Side-chain replacements in a minibinder against a UBP-type domain

The target was a UBP-type domain-containing protein, or possibly one domain of it, with this sequence: MPSNGSCSHISSITTVKRPKRRQCAECMKIGATWVHLRTCQECGTTLCCDDSPNQHATKHARATGHPVIASAEPGERWLYCYPDEAFDEY

The starting design was a minibinder of 69 residues: QNMSERNRLFRLMRRAWRAIRREIDELEEAAAAGDEAAIARIQELYAEKEALPYKYFGNPDLYYPMQAI

Modelled complex:
């Protein structure tokens, strides 16, 4: 049984949202830097990863309850679900 | 390995990653002040962090970008 089956959010995604711009929207507001980017699969905003100083993608998920991010890095095709702490490749 | 096992290993790797990140964060002020032991320990912790995808999956290129989330 796939781990995303207890949280249906990953399994419900049929078309992965891609970044509109290759930048962290929240970092741009404060002049901060990031390492890698993630795109929220609920609202489409692109935000910085947990290796980044501000960890905006995780902060966003915690603040909004939006459960799934996708990597926004070129060549990376994976999703992560915060409630289930599970990933899947596509 | 199936998806259930991959996610179990991923969660173990993530737990280790968070522990390493926490220790680095705890040492950053001392290292910035020039504490040589803190600087050396942080270098060791970065090396451990780089090794995590290999330790858990045997292919760091496949899982290296996912460890941070």
């Amino acid at each position: 049984m796939p781990s995303n089956g207890s949280c249906s959010h990953i399994s419900s995604i049929t078309t992965v949202k891609r970044p509109k711009r290759r930048q962290c929207a929240e970092c741009m507001k404060i002049g901060a830097t990031w390492v890698h980017l993630r795109t929220c699969q609920e609202c489409g905003t692109t935000l910085c990863c947990d290796d980044s100083p501000n960890q905006h993608a995780t902060k966003h998920a915690r603040a909004t309850g939006h459960p799934v991010i996708a990597s926004a890095e070129p060549g990376e095709r994976w999703l992560y679900c915060y409630p289930d702490e599970a990933f899947d490749e596509y | 390995q199936n998806m259930s096992e991959r996610n179990r290993l991923f969660r173990l790797m993530r737990r280790a990653w968070r522990a390493i990140r926490r220790e680095i964060d705890e040492l950053e002020e001392a290292a910035a002040a020039g504490d040589e032991a803190a600087i050396a320990r942080i270098q060791e912790l970065y090396a451990e962090k780089e090794a995590l995808p290999y330790k858990y999956f045997g292919n760091p290129d496949l899982y290296y970008p996912m460890q941070a989330i």

The site on the target combined aromatic residues (W78, Y80, Y82, F87), an acidic loop (D50, D51) and a largely acidic stretch from D84 to E89, with R38 nearby. The binder met it with its first helix, K49 of its second helix, and its C-terminal loop. All structures and binding outcomes described here were computed, and none was measured in the lab.

1. Binding was examined for the Y64N candidate, and the prediction was a loss relative to the starting design. Neither tyrosine nor asparagine held a steady target contact at this loop position. Binder R11 lost its hydrogen bond to the backbone of target D84, so the cost may have been indirect. The starting sequence remained the working design.

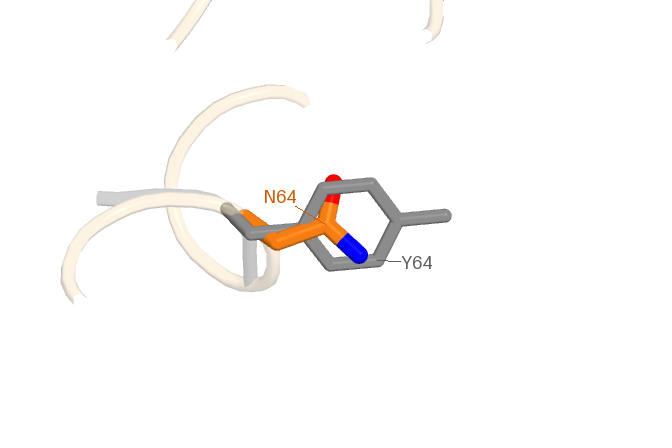
Y64N is shown with the old side chain gray and the new one orange; target residues, blue in other close-ups, are too distant to appear. The close-ups each come from a single predicted structure, whose polar contacts are dashed; the text counts only contacts that most of the models share.

2. The sequence containing S4W+P65Y+M66P was predicted to bind more tightly and became the working design. In the first helix, W4 reached target N4. In the loop, Y65 lay against target F87, giving up the proline's contact with target E76 and backbone hydrogen bond to target R38. P66 kept the methionine's partners, target W78 and F87, while binder Y64 newly engaged target E76 and W78. No single replacement could be credited.

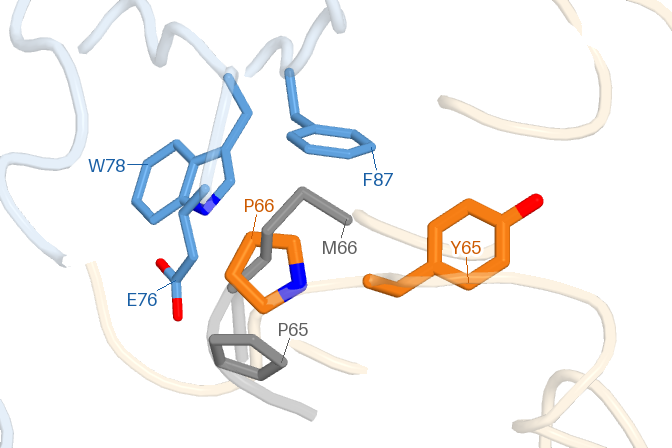
M66P and P65Y with target E76, W78 and F87.

3. For W4S+Y65G, the computed verdict was an improvement, and both replacements were carried forward. Restoring serine removed the contact with target N4, and G65 only grazed target W78, F87 and E89. Binder Y63 settled against target F87, while binder Y64 let go of target E76 and W78. Glycine's flexibility may have helped the loop rearrange, but its effect was not isolated.

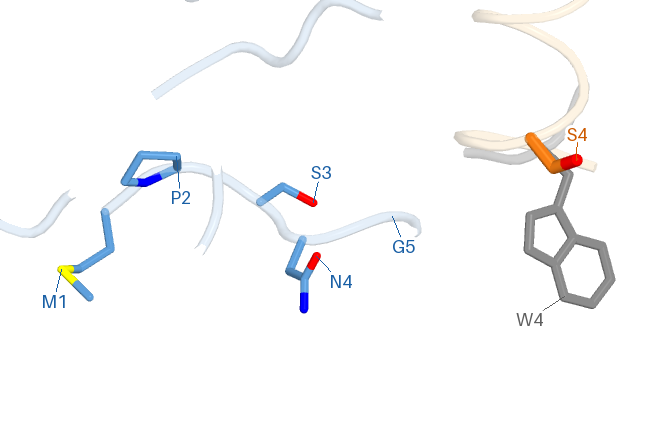
W4S beside target residues M1 to G5.

4. Edited by Y63I, the binder was predicted to bind less strongly. The loop tyrosine had rested against target F87, whereas isoleucine found no lasting partner. A shorter, branched side chain probably could not reproduce the contact between two rings.

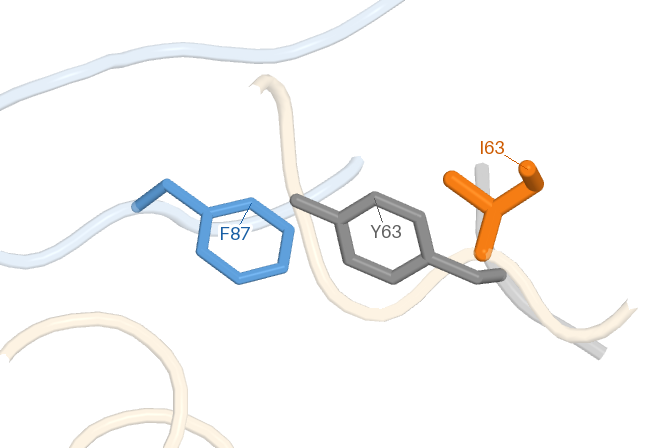
Y63I with target F87.

5. With M3S+P66K, the binder was expected to bind far less tightly. M3 in the first helix had touched target D88, and P66 had sat against target W78 and F87. The candidate could not be placed reliably on the target. A charge beside those rings may have been costly, but the loss of methionine could also have mattered.

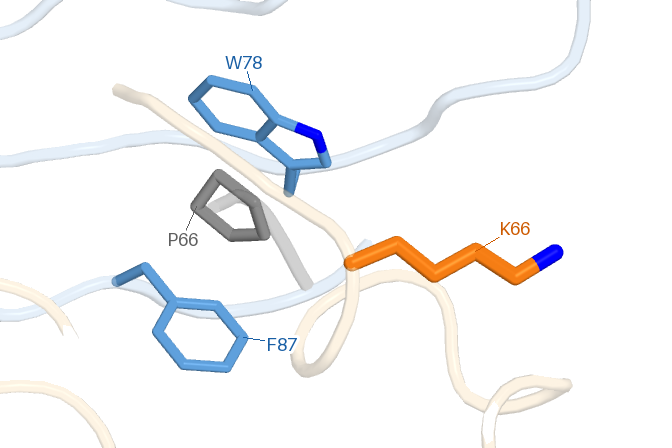
P66K laid onto the earlier design's pose, with target W78 and F87.

6. When P66Y was examined, the result was a large predicted loss relative to the working design. Tyrosine still met target W78 and F87, but the backbone hydrogen bonds changed: binder G65 gained one to target R38, while binder A68 and I69 lost theirs to target R38 and D50, respectively. Proline may therefore have helped position the end of the chain.

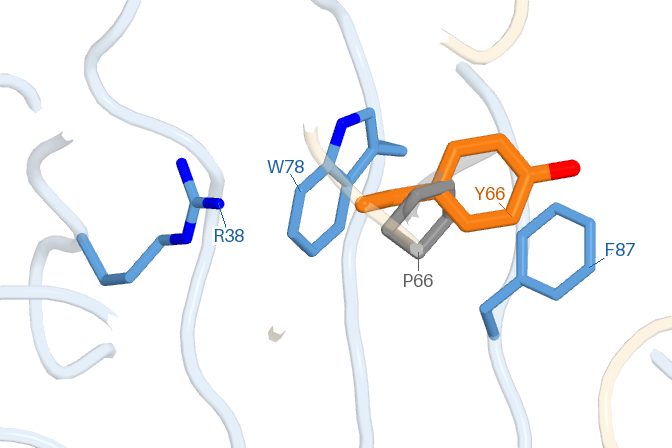
P66Y with target R38, W78 and F87.

7. The sequence containing R6H+N7W bound far more loosely in the prediction. From the first helix, R6 had lain against target F87 and formed salt bridges with target D88 and E89. N7 had touched target A86 and hydrogen-bonded to the backbone of target F87. No trustworthy arrangement emerged for the candidate. Histidine's shorter reach and weaker charge, tryptophan's bulk, or both may have been responsible.

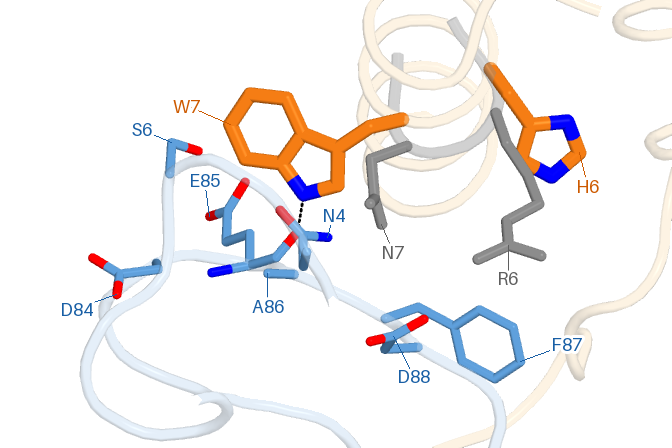
R6H and N7W with target N4, S6 and D84 to D88.

8. For A32K+K49L+Y63K, the modelled outcome was a large setback. Position 32 in the first helix had no steady contact before or after. The other replacements removed K49's salt bridge to target D51 and Y63's contact with target F87. Binder R6 also left that ring, and binder I69 lost its backbone hydrogen bond to target D50. This candidate alone could not apportion the cost.

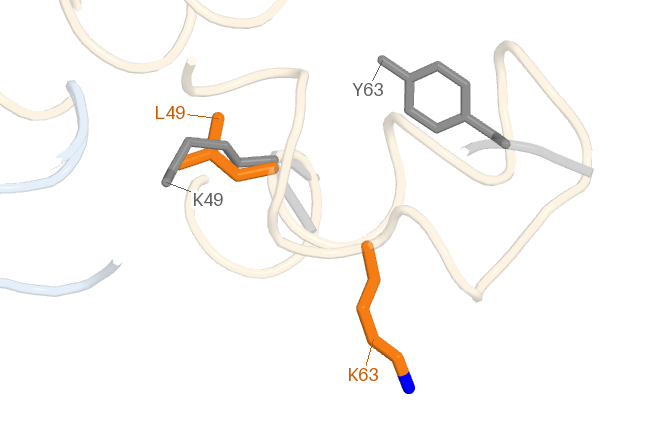
Y63K and K49L, with the old binder laid onto the new pose and no target residue near enough to draw.

9. Once edited by R14F, the binder was predicted to bind much less strongly. R14, in the first helix, had formed a salt bridge with target D50. The candidate's placement was too uncertain to show new contacts, but a neutral ring was presumably a poor partner for that carboxylate.

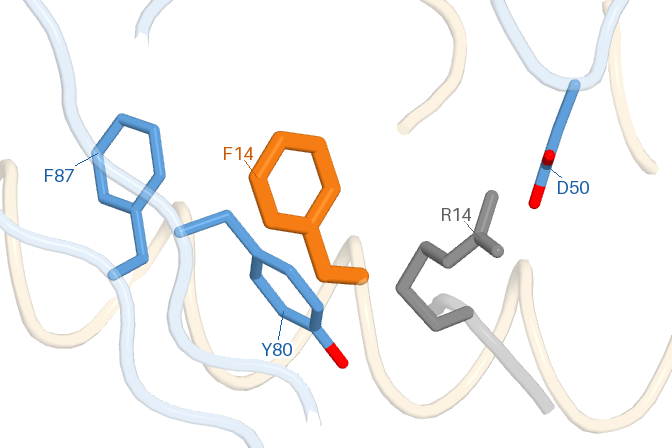
R14F with target D50, Y80 and F87.

10. With K49L alone, the binder was expected to bind much less tightly. Leucine could not replace the salt bridge to target D51, and binder I69 again lost its backbone hydrogen bond to target D50. This replacement was thus enough for a large loss, suggesting that the lysine helped secure the binder against the acidic loop.

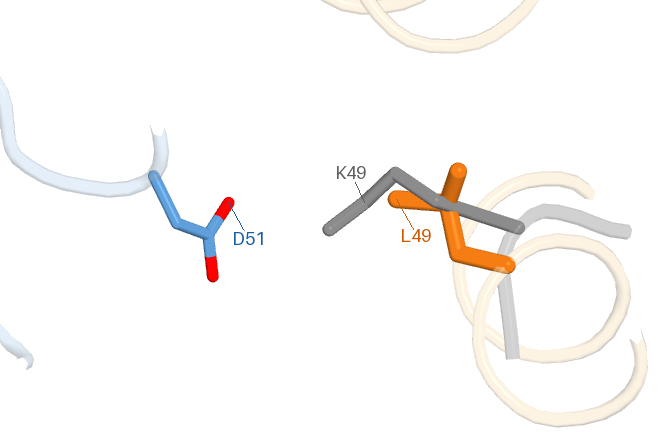
K49L with target D51.

11. Examining F10I gave a large computed loss relative to the working design. F10 had extended from the first helix to target Y80 and F87, and with isoleucine the binder found no dependable position. Hydrophobic character alone seemed insufficient here, perhaps because spanning these target residues required a broad, flat ring.

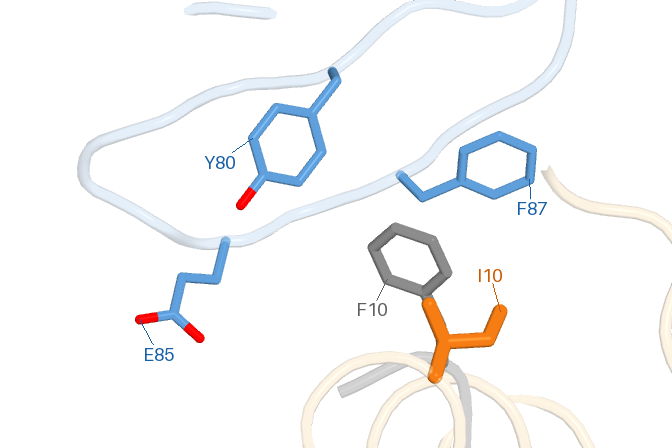
F10I with target Y80, E85 and F87.

12. The sequence containing R11N was modelled as binding far more loosely. R11, also in the first helix, had lain along target E85 and hydrogen-bonded to the backbone of target D84 and E85. The new complex was too uncertain to interpret. Asparagine can also donate hydrogen bonds, but it probably lacked the reach and positive charge that suited this acidic stretch.

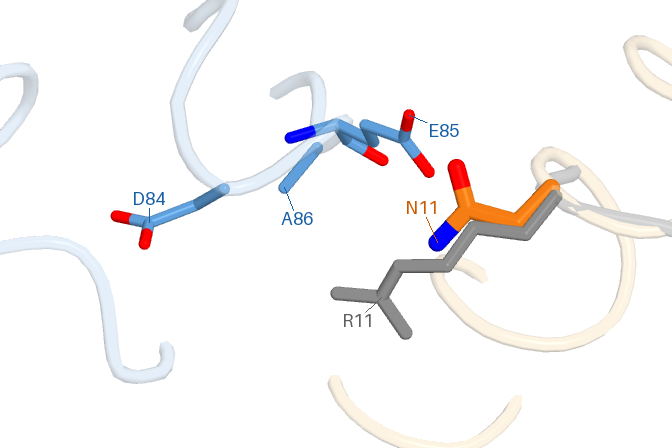
R11N laid onto the earlier design's pose, with target D84, E85 and A86.

13. R6A+F10V+I69M amounted to a large predicted setback. The replacements removed R6's charge and F10's ring, and altered the binder's last residue, which had nestled against target Y80 and Y82 while its backbone bonded to target R38 and D50. No reliable complex resulted. The earlier F10I result made valine a plausible culprit, leaving the effect of methionine unknown.

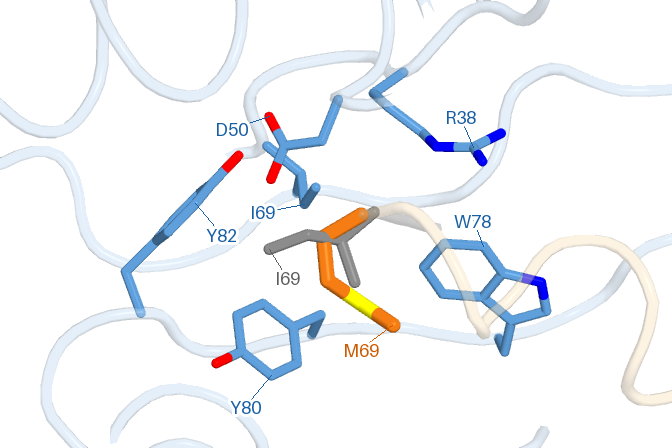
Binder I69M with target R38, D50, W78, Y80, Y82 and the target's own I69.

14. Edited by R6E+P66F, the binder was predicted to bind about as strongly, and the working design stayed unchanged. E6 lost the arginine's contacts and put a negative charge near target E89, while F66 still met target W78 and F87. The binder shifted: its R14 and R21 lost salt bridges to target D50 and D51, its R11 no longer rested on target E85, and its E50 approached the like-charged target D51. Meanwhile, binder W17 gained a hydrogen bond to target D51, and binder Y63 reached target E76. These contacts did not readily explain the neutral outcome.

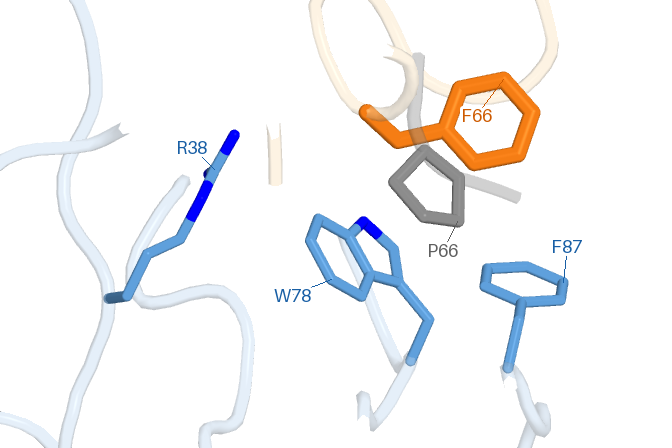
P66F with target R38, W78 and F87.

15. With K49V, the binder was expected to bind far less tightly. Valine made no steady contact, and the salt bridge to target D51 vanished without other contact changes. Together with K49L, this pointed to the value of a long, positively charged side chain on the second helix.

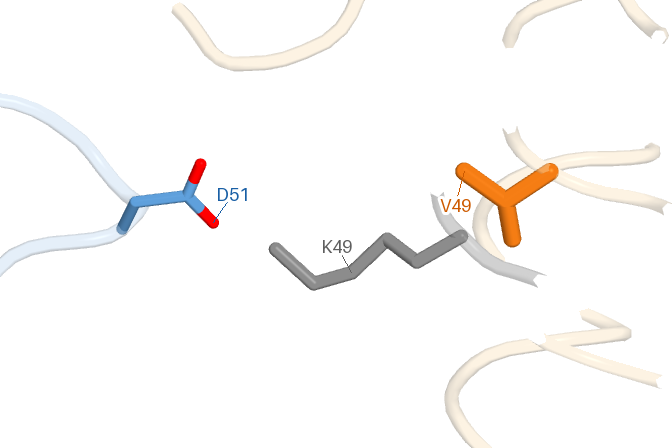
K49V with target D51.

16. Binding was examined for N7H, and the prediction was a loss relative to the working design. Histidine kept the hydrogen bond to the backbone of target F87 but lost the contact with target A86. Binder R6 also lost its salt bridge to target D88, and binder R11 its close fit against target E85. The larger ring may have unsettled its neighbors on the helix.

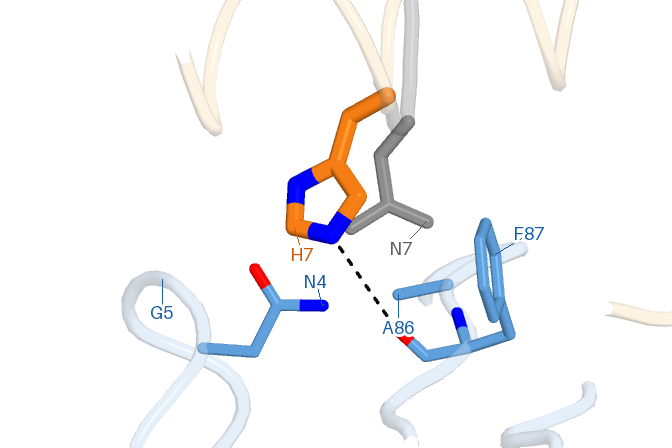
N7H with target N4, G5, A86 and F87.

17. The sequence containing N7Q+K49L was predicted to bind much more loosely. N7 had engaged target A86 and F87, and K49 target D51, but the candidate could not be positioned with any certainty. Because K49L had already caused a large loss alone, little could be inferred about glutamine.

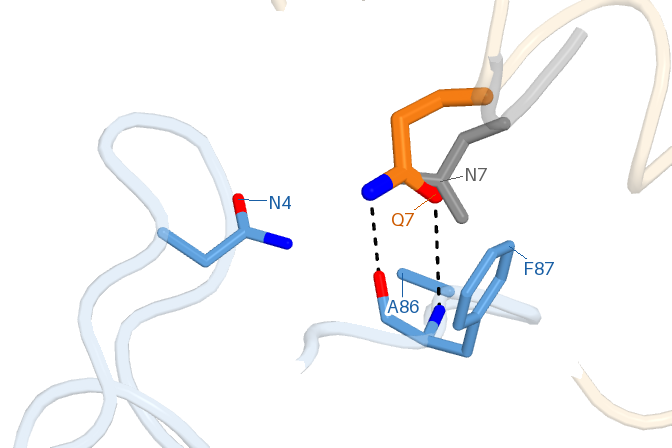
N7Q with target N4, A86 and F87.

18. For Y64N, the computed verdict was an improvement, and this candidate became the working design. Both side chains only brushed target W78 and E89, so the contacts did not explain the gain. The same replacement had been unfavorable in the starting design, which suggested that its effect depended on the neighboring G65 and P66.

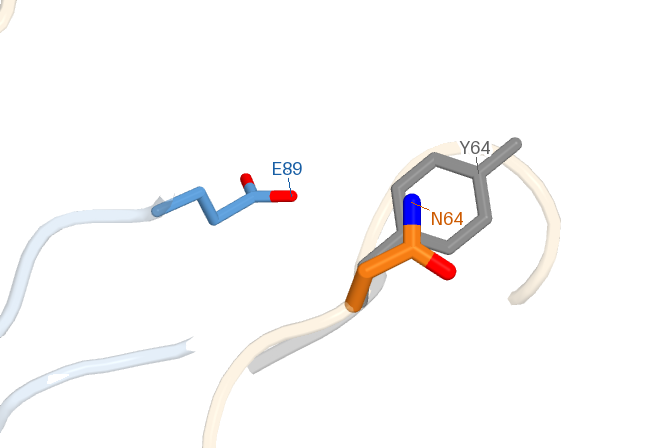
Y64N with target E89.

The best design overall carried Y64N+P65G+M66P relative to the start. It was predicted to bind far better than the starting design, with a confidently modelled interface, and had this sequence: QNMSERNRLFRLMRRAWRAIRREIDELEEAAAAGDEAAIARIQELYAEKEALPYKYFGNPDLYNGPQAI

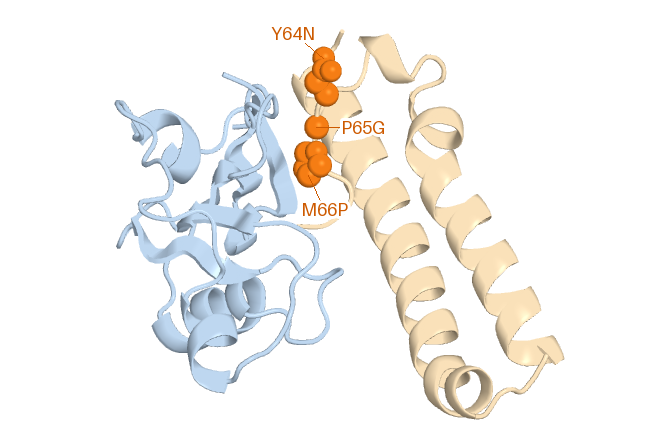
The final complex, with the target pale blue, the binder pale orange and the side chains that differ from the start as orange spheres.

Against this target, the predictions favored long, positive side chains facing the acidic regions: binder R14 at target D50, binder K49 at target D51, and binder R11 along target D84 and E85. Binder R6 and R21 added salt bridges, although neither was replaced alone. The predictions also favored aromatic rings at binder positions 10 and 63 against target F87, and a compact asparagine at position 7 beside the target's backbone. In the binder's loop, they preferred N64, G65 and P66 together, with the proline against target W78 and F87 and the chain's end hydrogen-bonded to target R38 and D50.

The replacements to avoid, by these predictions, were neutral residues at binder positions 11, 14 and 49, branched aliphatic ones at 10 and 63, histidine at 7 and tyrosine at 66.